Engineer: The target is a DUF2187 domain-containing protein from Oenococcus: MPLKPNELAEQNSRFRVGDVLLAEPYGGLQHPITGQVERIYEHSLLIEITDNQKDDQITVTEMNHRAVVPMDSVEIIKRGPKPKKTETDDDA

The starting nanobody, numbered sequentially along its chain, is: EVQLQASGGGLVQAGGSLRLSCAASRSIRLFQLMGWYRQAPGKQRELVASITSDGSTNYPDSVKGRFAISRDNAENTVYLQMNSLKPEDTAVYYCNTRVVNTFDFWGQGTQVTVSS

Backbone model:
């Protein structure tokens, strides 16, 4: 039976926007990086780089602090926030 | 989600030895810095030993020559060998990793008590 339109929720059980990942070095990077997931593609993730070794700093700046990394090359090291409605609107 | 499990603590007489283990729930191959810290009641947590991904070690003078840190990437485990233990080594010992540059994970502590 094919997955229904909310299969995104099942695929998101592995990754979600806001997850912090440890990624293997690639391209001009010499060391692993951490990055926060911005978008989830079929086999890869767009991350904003959040931590890098100092000798990679120029390369990270040239990448504009963004990388597309394979899902197989990462570990989730911190989970992002659960999806929710803007609860702070109620508090105002 | 990285989890660090520290073990090997206990009660030991002064002059004795203990070996602490820190098992990671993920491969430690890419972790840039791993270490052991300790905290005695009423004191700040202090570094006891650290080891880089390339095997370089660092120790404060208070334990240098008595403690040795090692890592086993195949077992995803970091060890702290503690020899010539003194009552002032009594503390809760925590393992930690700094994954790249600034991002930390901590294990739960294991109690080490050194009797005189």
């Amino acid at each position: 039976m094919p997955l229904k339109p909310n299969e995104l929720a099942e695929q998101n059980s592995r990754f979600r926007v806001g997850d912090v990942l440890l990624a293997e070095p690639y391209g001009g990077l010499q060391h692993p990086i951490t990055g926060q997931v911005e978008r989830i593609y079929e086999h890869s993730l767009l991350i904003e780089i959040t931590d890098n070794q100092k000798d990679d700093q120029i390369t990270v700046t040239e990448m504009n602090h963004r990388a597309v990394v394979p899902m197989d090359s990462v570990e989730i090291i911190k989970r992002g926030p659960k999806p929710k409605k803007t609860e702070t609107d109620d508090d105002a | 989600e990285v989890q660090l499990q520290a073990s090997g603590g206990g009660l030991v007489q002064a002059g004795g030895s203990l070996r602490l283990s820190c098992a990671a729930s993920r491969s430690i191959r890419l972790f840039q810095l791993m270490g052991w810290y300790r905290q005695a009641p009423g004191k700040q947590r202090e570094l006891v030993a650290s080891i880089t991904s390339d095997g370089s070690t660092n120790y404060p003078d208070s334990v240098k020559g008595r403690f040795a840190i090692s890592r086993d990437n195949a077992e995803n485990t970091v060890y702290l060998q503690m020899n010539s233990l003194k009552p002032e080594d009594t503390a809760v010992y925590y393992c930690n990793t700094r994954v790249v540059n600034t991002f930390d994970f901590w294990g739960q502590g294991t109690q080490v008590t050194v009797s005189s």

Analyst: All structures, and all judgments of whether binding rises, falls or holds, are computed rather than measured.

Engineer: Does the binder variant with Q32S in CDR1 and T102R and F103Y in CDR3 retain, exceed or fall short of the starting binding?

Analyst: It is predicted to exceed it. Y103 keeps the phenylalanine's packing against target I77 and K78, adds V20 and T34, and hydrogen-bonds to T50, as its new hydroxyl allows. R102 keeps the backbone hydrogen bond to target D51 and trades threonine's other bond there for one to the T50 backbone. S32 gives up contact with target P32. No replacement earns the credit alone, and all three enter the template, the best design so far.

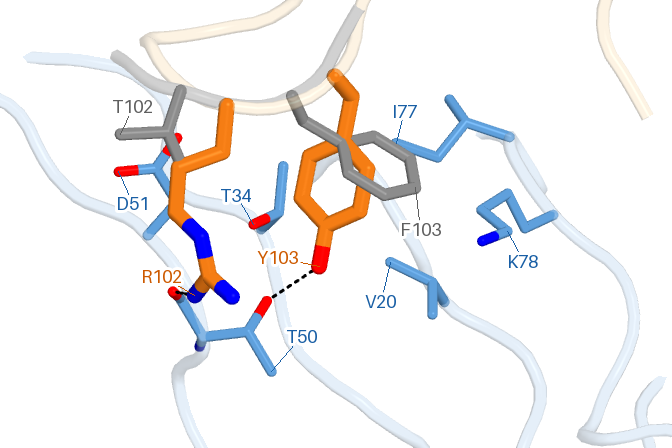
F103Y and T102R beside target V20, T34, T50, D51, I77 and K78, with old side chains gray, new ones orange and target residues blue. Only one of the repeated predictions is pictured each time, with dashes for its possible hydrogen bonds; the description keeps to bonds found in a majority of the models.

Engineer: Would L30F in CDR1, with R102Q and F105L in CDR3, hurt the binder's grip?

Analyst: Yes, predicted binding weakens sharply. In the template, L30 rests against target L22 and E24, R102 engages target T50 and D51, and F105 lies on target I77. The variant alters all three patches and has no reliable placement, so contacts cannot show which matters.

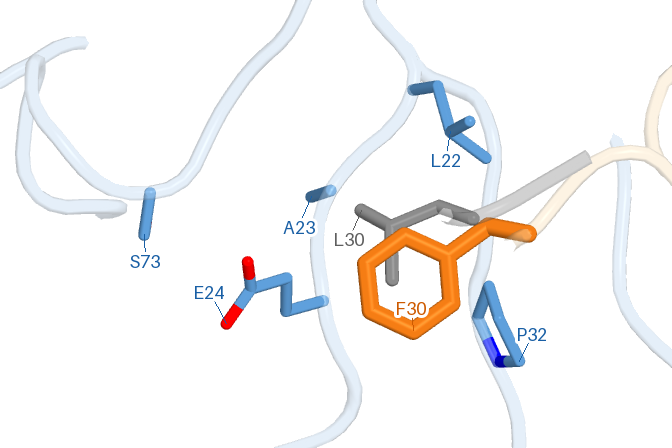
L30F near target L22, E24 and P32.

Engineer: Would R29K in CDR1 and R102Y be worth keeping?

Analyst: No, modelled binding declines steeply, and the binding arrangement is uncertain. Lysine could in principle preserve R29's salt bridge to target E24, whereas tyrosine puts a rigid, neutral ring where a flexible cation meets acidic target D51. That makes R102Y a plausible cause, though it is not isolated.

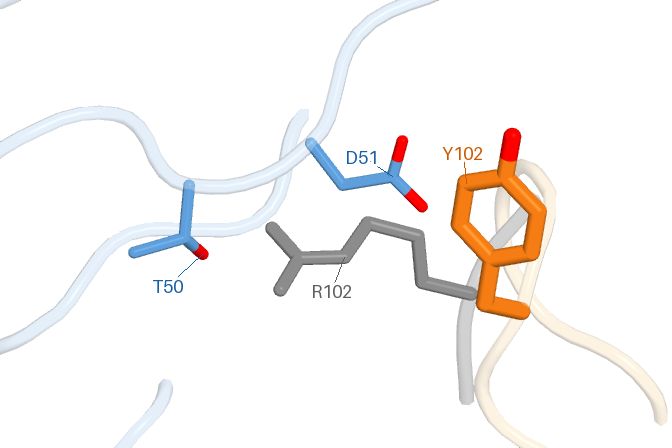
R102Y beside target T50 and D51.

Engineer: Would V100G and R102T, both in CDR3, leave the binder binding any differently?

Analyst: Yes, far more weakly in the prediction, with no dependable pose. V100 nestles among target I33, T34, D51 and N52, and glycine has no side chain to fill that space. Since T102 makes hydrogen bonds in the starting design, losing the valine seems the likelier problem.

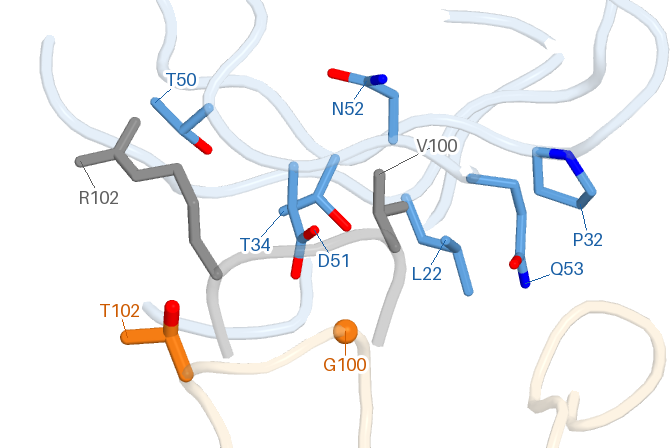
V100G and R102T among target T34, T50, D51 and N52.

Engineer: Do R29L, Y103G and F105Y strengthen or weaken the complex?

Analyst: They greatly weaken the predicted complex, leaving its geometry unresolved. Glycine removes the ring spanning target V20, T34, I77 and K78, which is probably costly. But leucine also removes the charge facing target E24, and Y105 adds a hydroxyl near target I77, so the blame cannot be assigned.

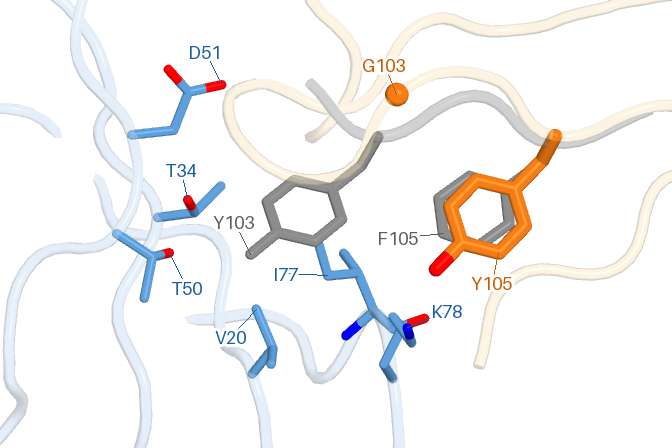
Y103G and F105Y laid onto the earlier design's pose, near target V20, T34, I77 and K78.

Engineer: Would you keep or drop the variant with R26I in CDR1 and R102K?

Analyst: Keep it; computed binding improves, and both replacements join the template. Binder position 26 exchanges a hydrogen bond to the target's I76 backbone for packing against E75. K102 reproduces arginine's contacts with target T50 and D51 and retains the positive charge. These modest differences do not clearly explain the gain.

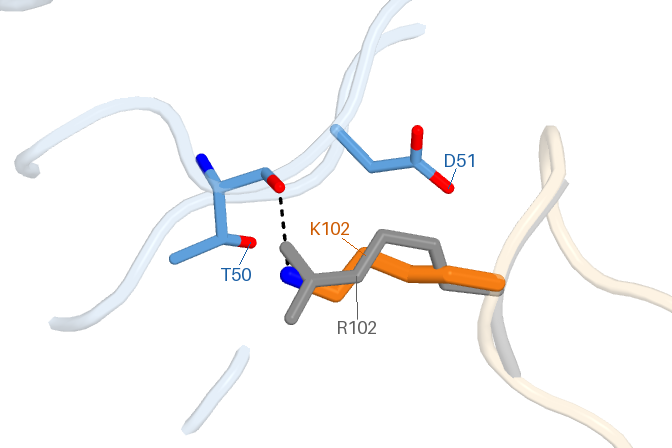
R102K beside target T50 and D51.

Engineer: Does the I26D, L30F and Y103N variant match, exceed or fall short of the template?

Analyst: It falls far short in the prediction and cannot be placed with confidence. Aspartate brings a negative charge to where I26 touches target E75, which may cause repulsion. Asparagine is unlikely to cover Y103's broad patch, and phenylalanine adds bulk where L30 meets target L22, E24 and P32.

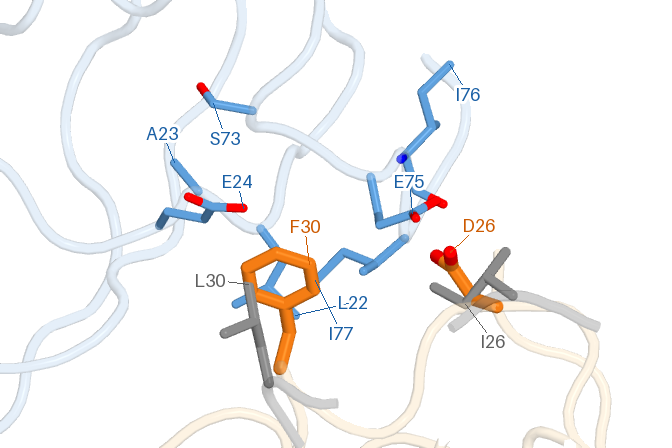
L30F and I26D laid onto the earlier design's pose, near target L22, E24 and E75.

Engineer: Would S27A in CDR1, together with V100T, hurt the grip?

Analyst: Yes, it is expected to weaken greatly, and no trustworthy pose emerges. S27 only grazes target E75, while V100 contacts target I33, T34 and D51 through Q53. Threonine has nearly valine's shape but swaps a methyl for a hydroxyl, so this site may need a nonpolar group. S27A could also contribute.

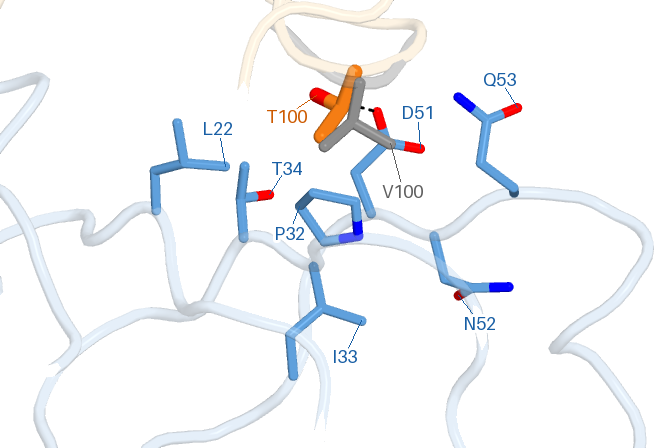
V100T among target I33, T34, D51, N52 and Q53.

Engineer: If I26L, L30I and Y103D were adopted, would they be worth keeping?

Analyst: No, predicted binding drops heavily, with the binder's position uncertain. The first two replacements change branching but stay hydrophobic. Y103D is more drastic, substituting a short acid for a ring lying against target V20 and I77, so it is my main suspect.

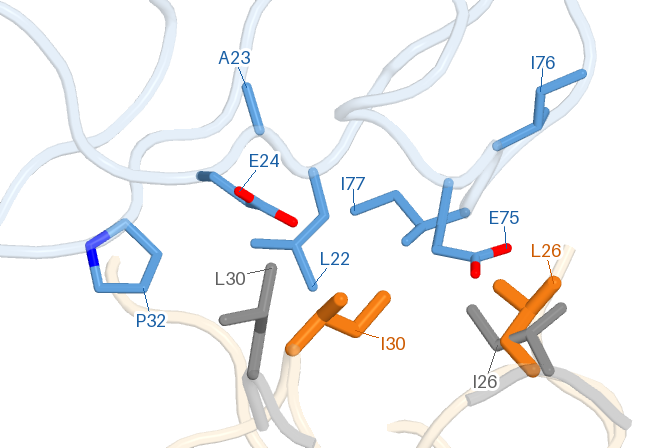
L30I and I26L laid onto the earlier design's pose, near target L22, E24, P32 and E75.

Engineer: Would L30P, K102T and Y103L make the binder bind any differently?

Analyst: Yes, more weakly, as modelled. P30 keeps target L22 but loses E24 and P32. T102 bonds to target D51 without reaching the T50 backbone. L103 makes a backbone hydrogen bond to target D51 but loses tyrosine's packing and its bond to T50. Binder V100 gains contacts with target P32 and Q53, apparently too little to compensate.

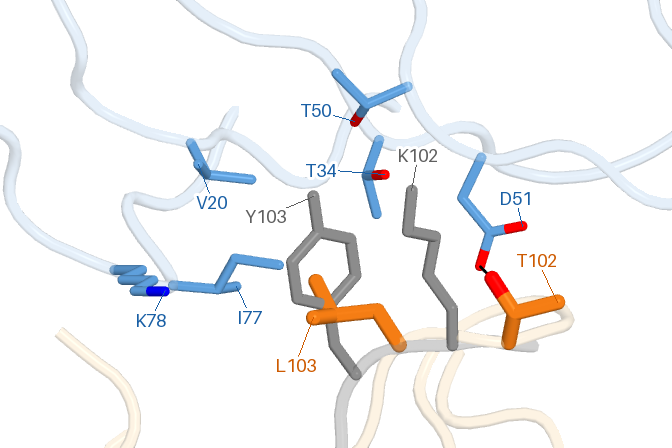
Y103L and K102T near target V20, T34, T50, D51, I77 and K78.

Engineer: Do L30G, K102R and F105Y strengthen or weaken the complex?

Analyst: They weaken it severely in the prediction, leaving no credible arrangement to inspect. Arginine already serves at 102 in an earlier template. Suspicion therefore falls on removing L30's packing against target L22, E24 and P32, or on adding a hydroxyl where F105 meets target I77 and K78.

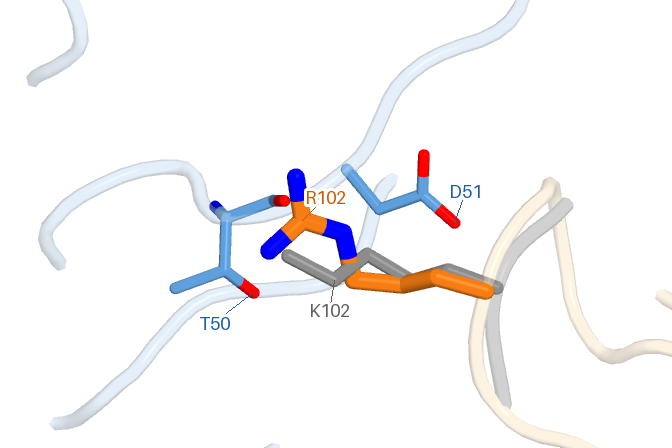
K102R beside target T50 and D51.

Engineer: Would you keep or drop S27L with V100L and N101Q in CDR3?

Analyst: Drop it; computed binding suffers badly. L100 retains only target T34 and Q53, and Q101 loses asparagine's hydrogen bonds to target D51 and N52. Binder K102 and Y103 find new interactions with D51, but K102 loses its earlier hydrogen bonds, and L27 merely brushes target E24. The longer side chains at 100 and 101 may unseat the loop.

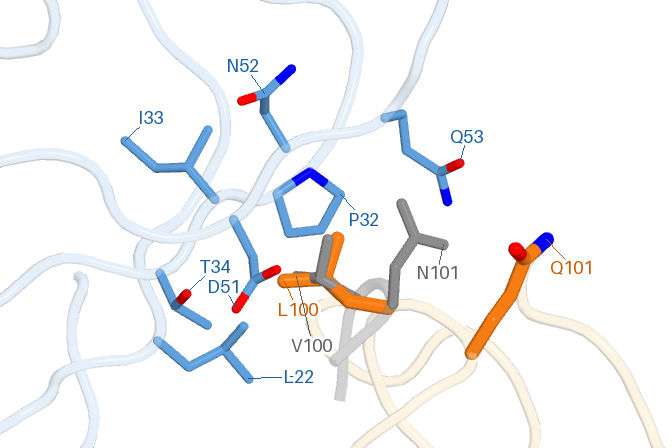
V100L and N101Q among target I33, T34, D51, N52 and Q53.

Engineer: Does the CDR1 variant S27L, R29L and F31Y retain, exceed or fall short of the template's binding?

Analyst: It exceeds it in the prediction and becomes the template. Where serine skims target E75, L27 packs against E24, V74 and E75. The binder's ring at 31 moves from target L22 to E24, P25 and P32, and binder S25 gains a hydrogen bond to target E75. The new contacts seem to outweigh the losses, which include R29's salt bridge and L30's packing on target L22 and E24.

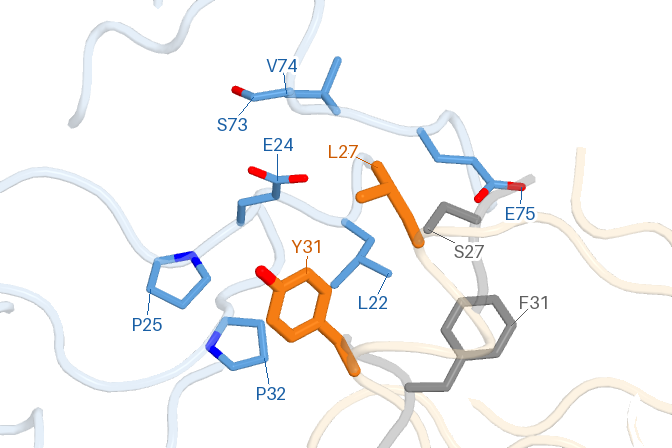
S27L and F31Y, with the old binder laid onto the new pose, near target E24, P25, P32, V74 and E75.

Engineer: Would Y31K and S32F, with V99I in CDR3, hurt the grip?

Analyst: Yes, modelled binding is much weaker. K31 holds none of tyrosine's contacts, despite having a charge complementary to target E24. F32 gains packing on target L22 and P32, and I99 keeps valine's partners, target L22 and I77. Binder S25 loses its bond to target E75 and L27 loses target E24, suggesting an unfavorable shift of CDR1.

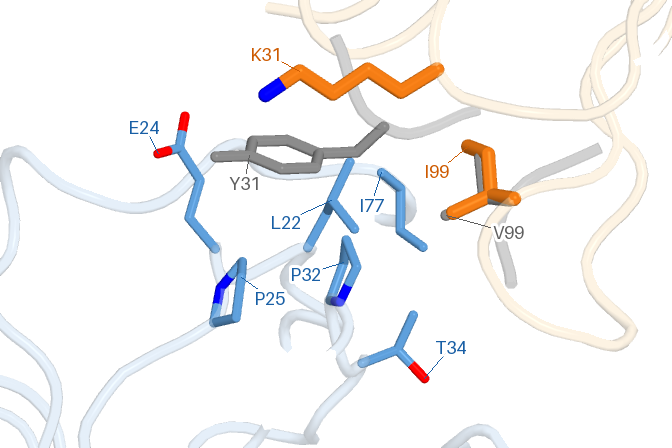
V99I and Y31K near target L22, E24, P25, P32 and I77.

Engineer: Would L27D, S32N and Y103F be worth adopting?

Analyst: No, expected binding declines sharply, and the pose is unreliable. Aspartate would replace leucine next to target E24 and E75, where repulsion is plausible. S32 has no stable contact to lose, while F103 keeps the ring that faces target V20, T34 and I77 but lacks the hydroxyl. Their separate effects are unknown.

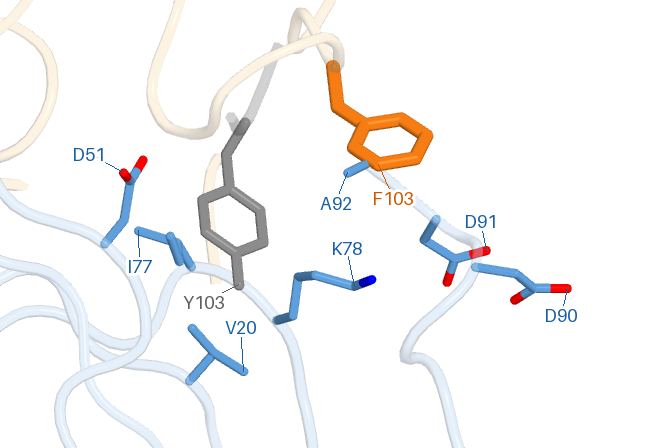
Y103F laid onto the earlier design's pose, with target V20, D51, I77 and K78.

Engineer: Would I26R and L33T, both in CDR1, leave binding any different?

Analyst: Yes, it is predicted to be stronger, and both enter the template. I26 has no lasting contact by this stage, whereas R26 forms a salt bridge to target E24 and a backbone hydrogen bond to E75. Binder L27 adds contacts with target L22 and E75, and Y31 hydrogen-bonds to target E24. Binder position 33 makes no steady contact either way, though it could act indirectly. Arginine is the starting residue at 26, so its value may depend on its neighbors.

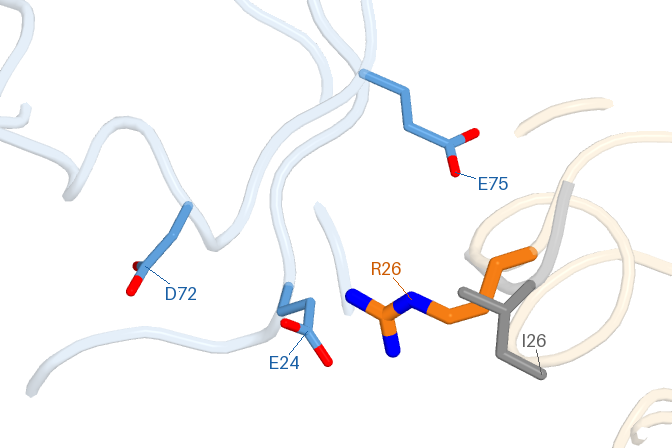
I26R near target E24, D72 and E75.

Engineer: Does I28N in CDR1, with N101R and K102R, strengthen or weaken the complex?

Analyst: It weakens the computed complex greatly, with no clear docking position. I28 only lightly contacts target L22 and E75, and R102 has precedent. N101 hydrogen-bonds to target D51 and N52, so I suspect that arginine is too long there, even beside an acidic residue.

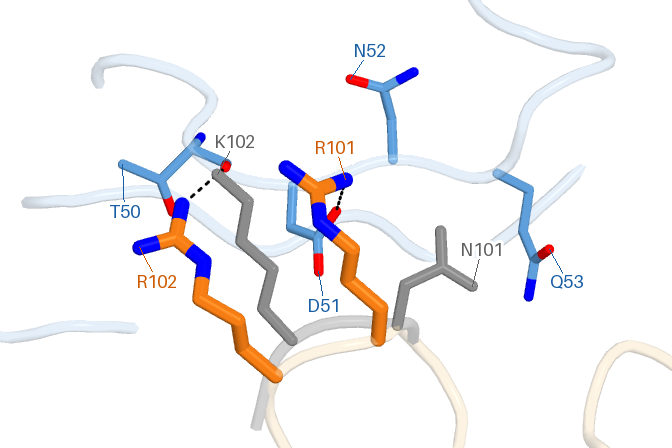
N101R and K102R beside target T50, D51, N52 and Q53.

Engineer: Would you keep or drop the L30I and K102R variant?

Analyst: Either way; predicted binding hardly shifts, so the template stays. Neither leucine nor isoleucine at binder position 30 holds a contact now. R102 keeps lysine's packing and backbone bond with target D51 but loses the bond to T50, while binder N101 gains one to D51. Either long cation appears acceptable.

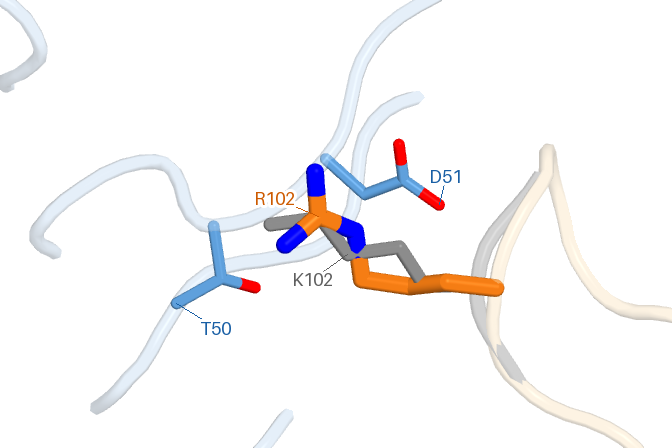
K102R next to target T50 and D51.

Engineer: Which design is best overall?

Analyst: The template carrying S27L, R29L, F31Y, Q32S, L33T, T102K and F103Y. It is predicted to bind far better than the start, with a confidently modelled interface: EVQLQASGGGLVQAGGSLRLSCAASRLILLYSTMGWYRQAPGKQRELVASITSDGSTNYPDSVKGRFAISRDNAENTVYLQMNSLKPEDTAVYYCNTRVVNKYDFWGQGTQVTVSS

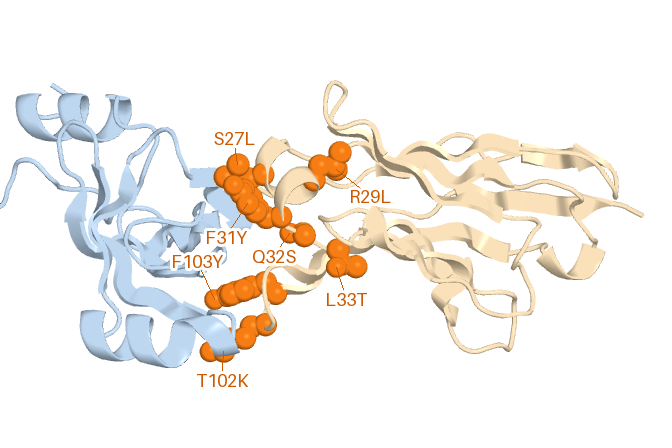
The whole final complex, with the target pale blue, the binder pale orange and side chains that differ from the start as orange spheres.

Engineer: What does this target want from a binder?

Analyst: In CDR3, the predictions favor a compact, nonpolar V100 against target I33, D51 and N52, a short, polar N101 bonding to that same D51 and N52, and lysine or arginine at 102 beside target T50 and D51. They favor tyrosine at 103, covering target V20, T34, I77 and K78 and bonding to T50, with binder F105 and V2 also resting on target I77.

In CDR1, they favor cationic R26, hydrophobic L27 and aromatic Y31 around target E24, supported by hydrogen bonds to target E75. With that arrangement, the binder's original contacts at 29 and 30 appear dispensable.

They disfavor shrinking, enlarging or adding polarity to V100, lengthening N101, removing the rings at 31 or 103, and placing acids at 26 or 27 near the target's glutamates. Because every variant combines replacements, each of these preferences remains an inference.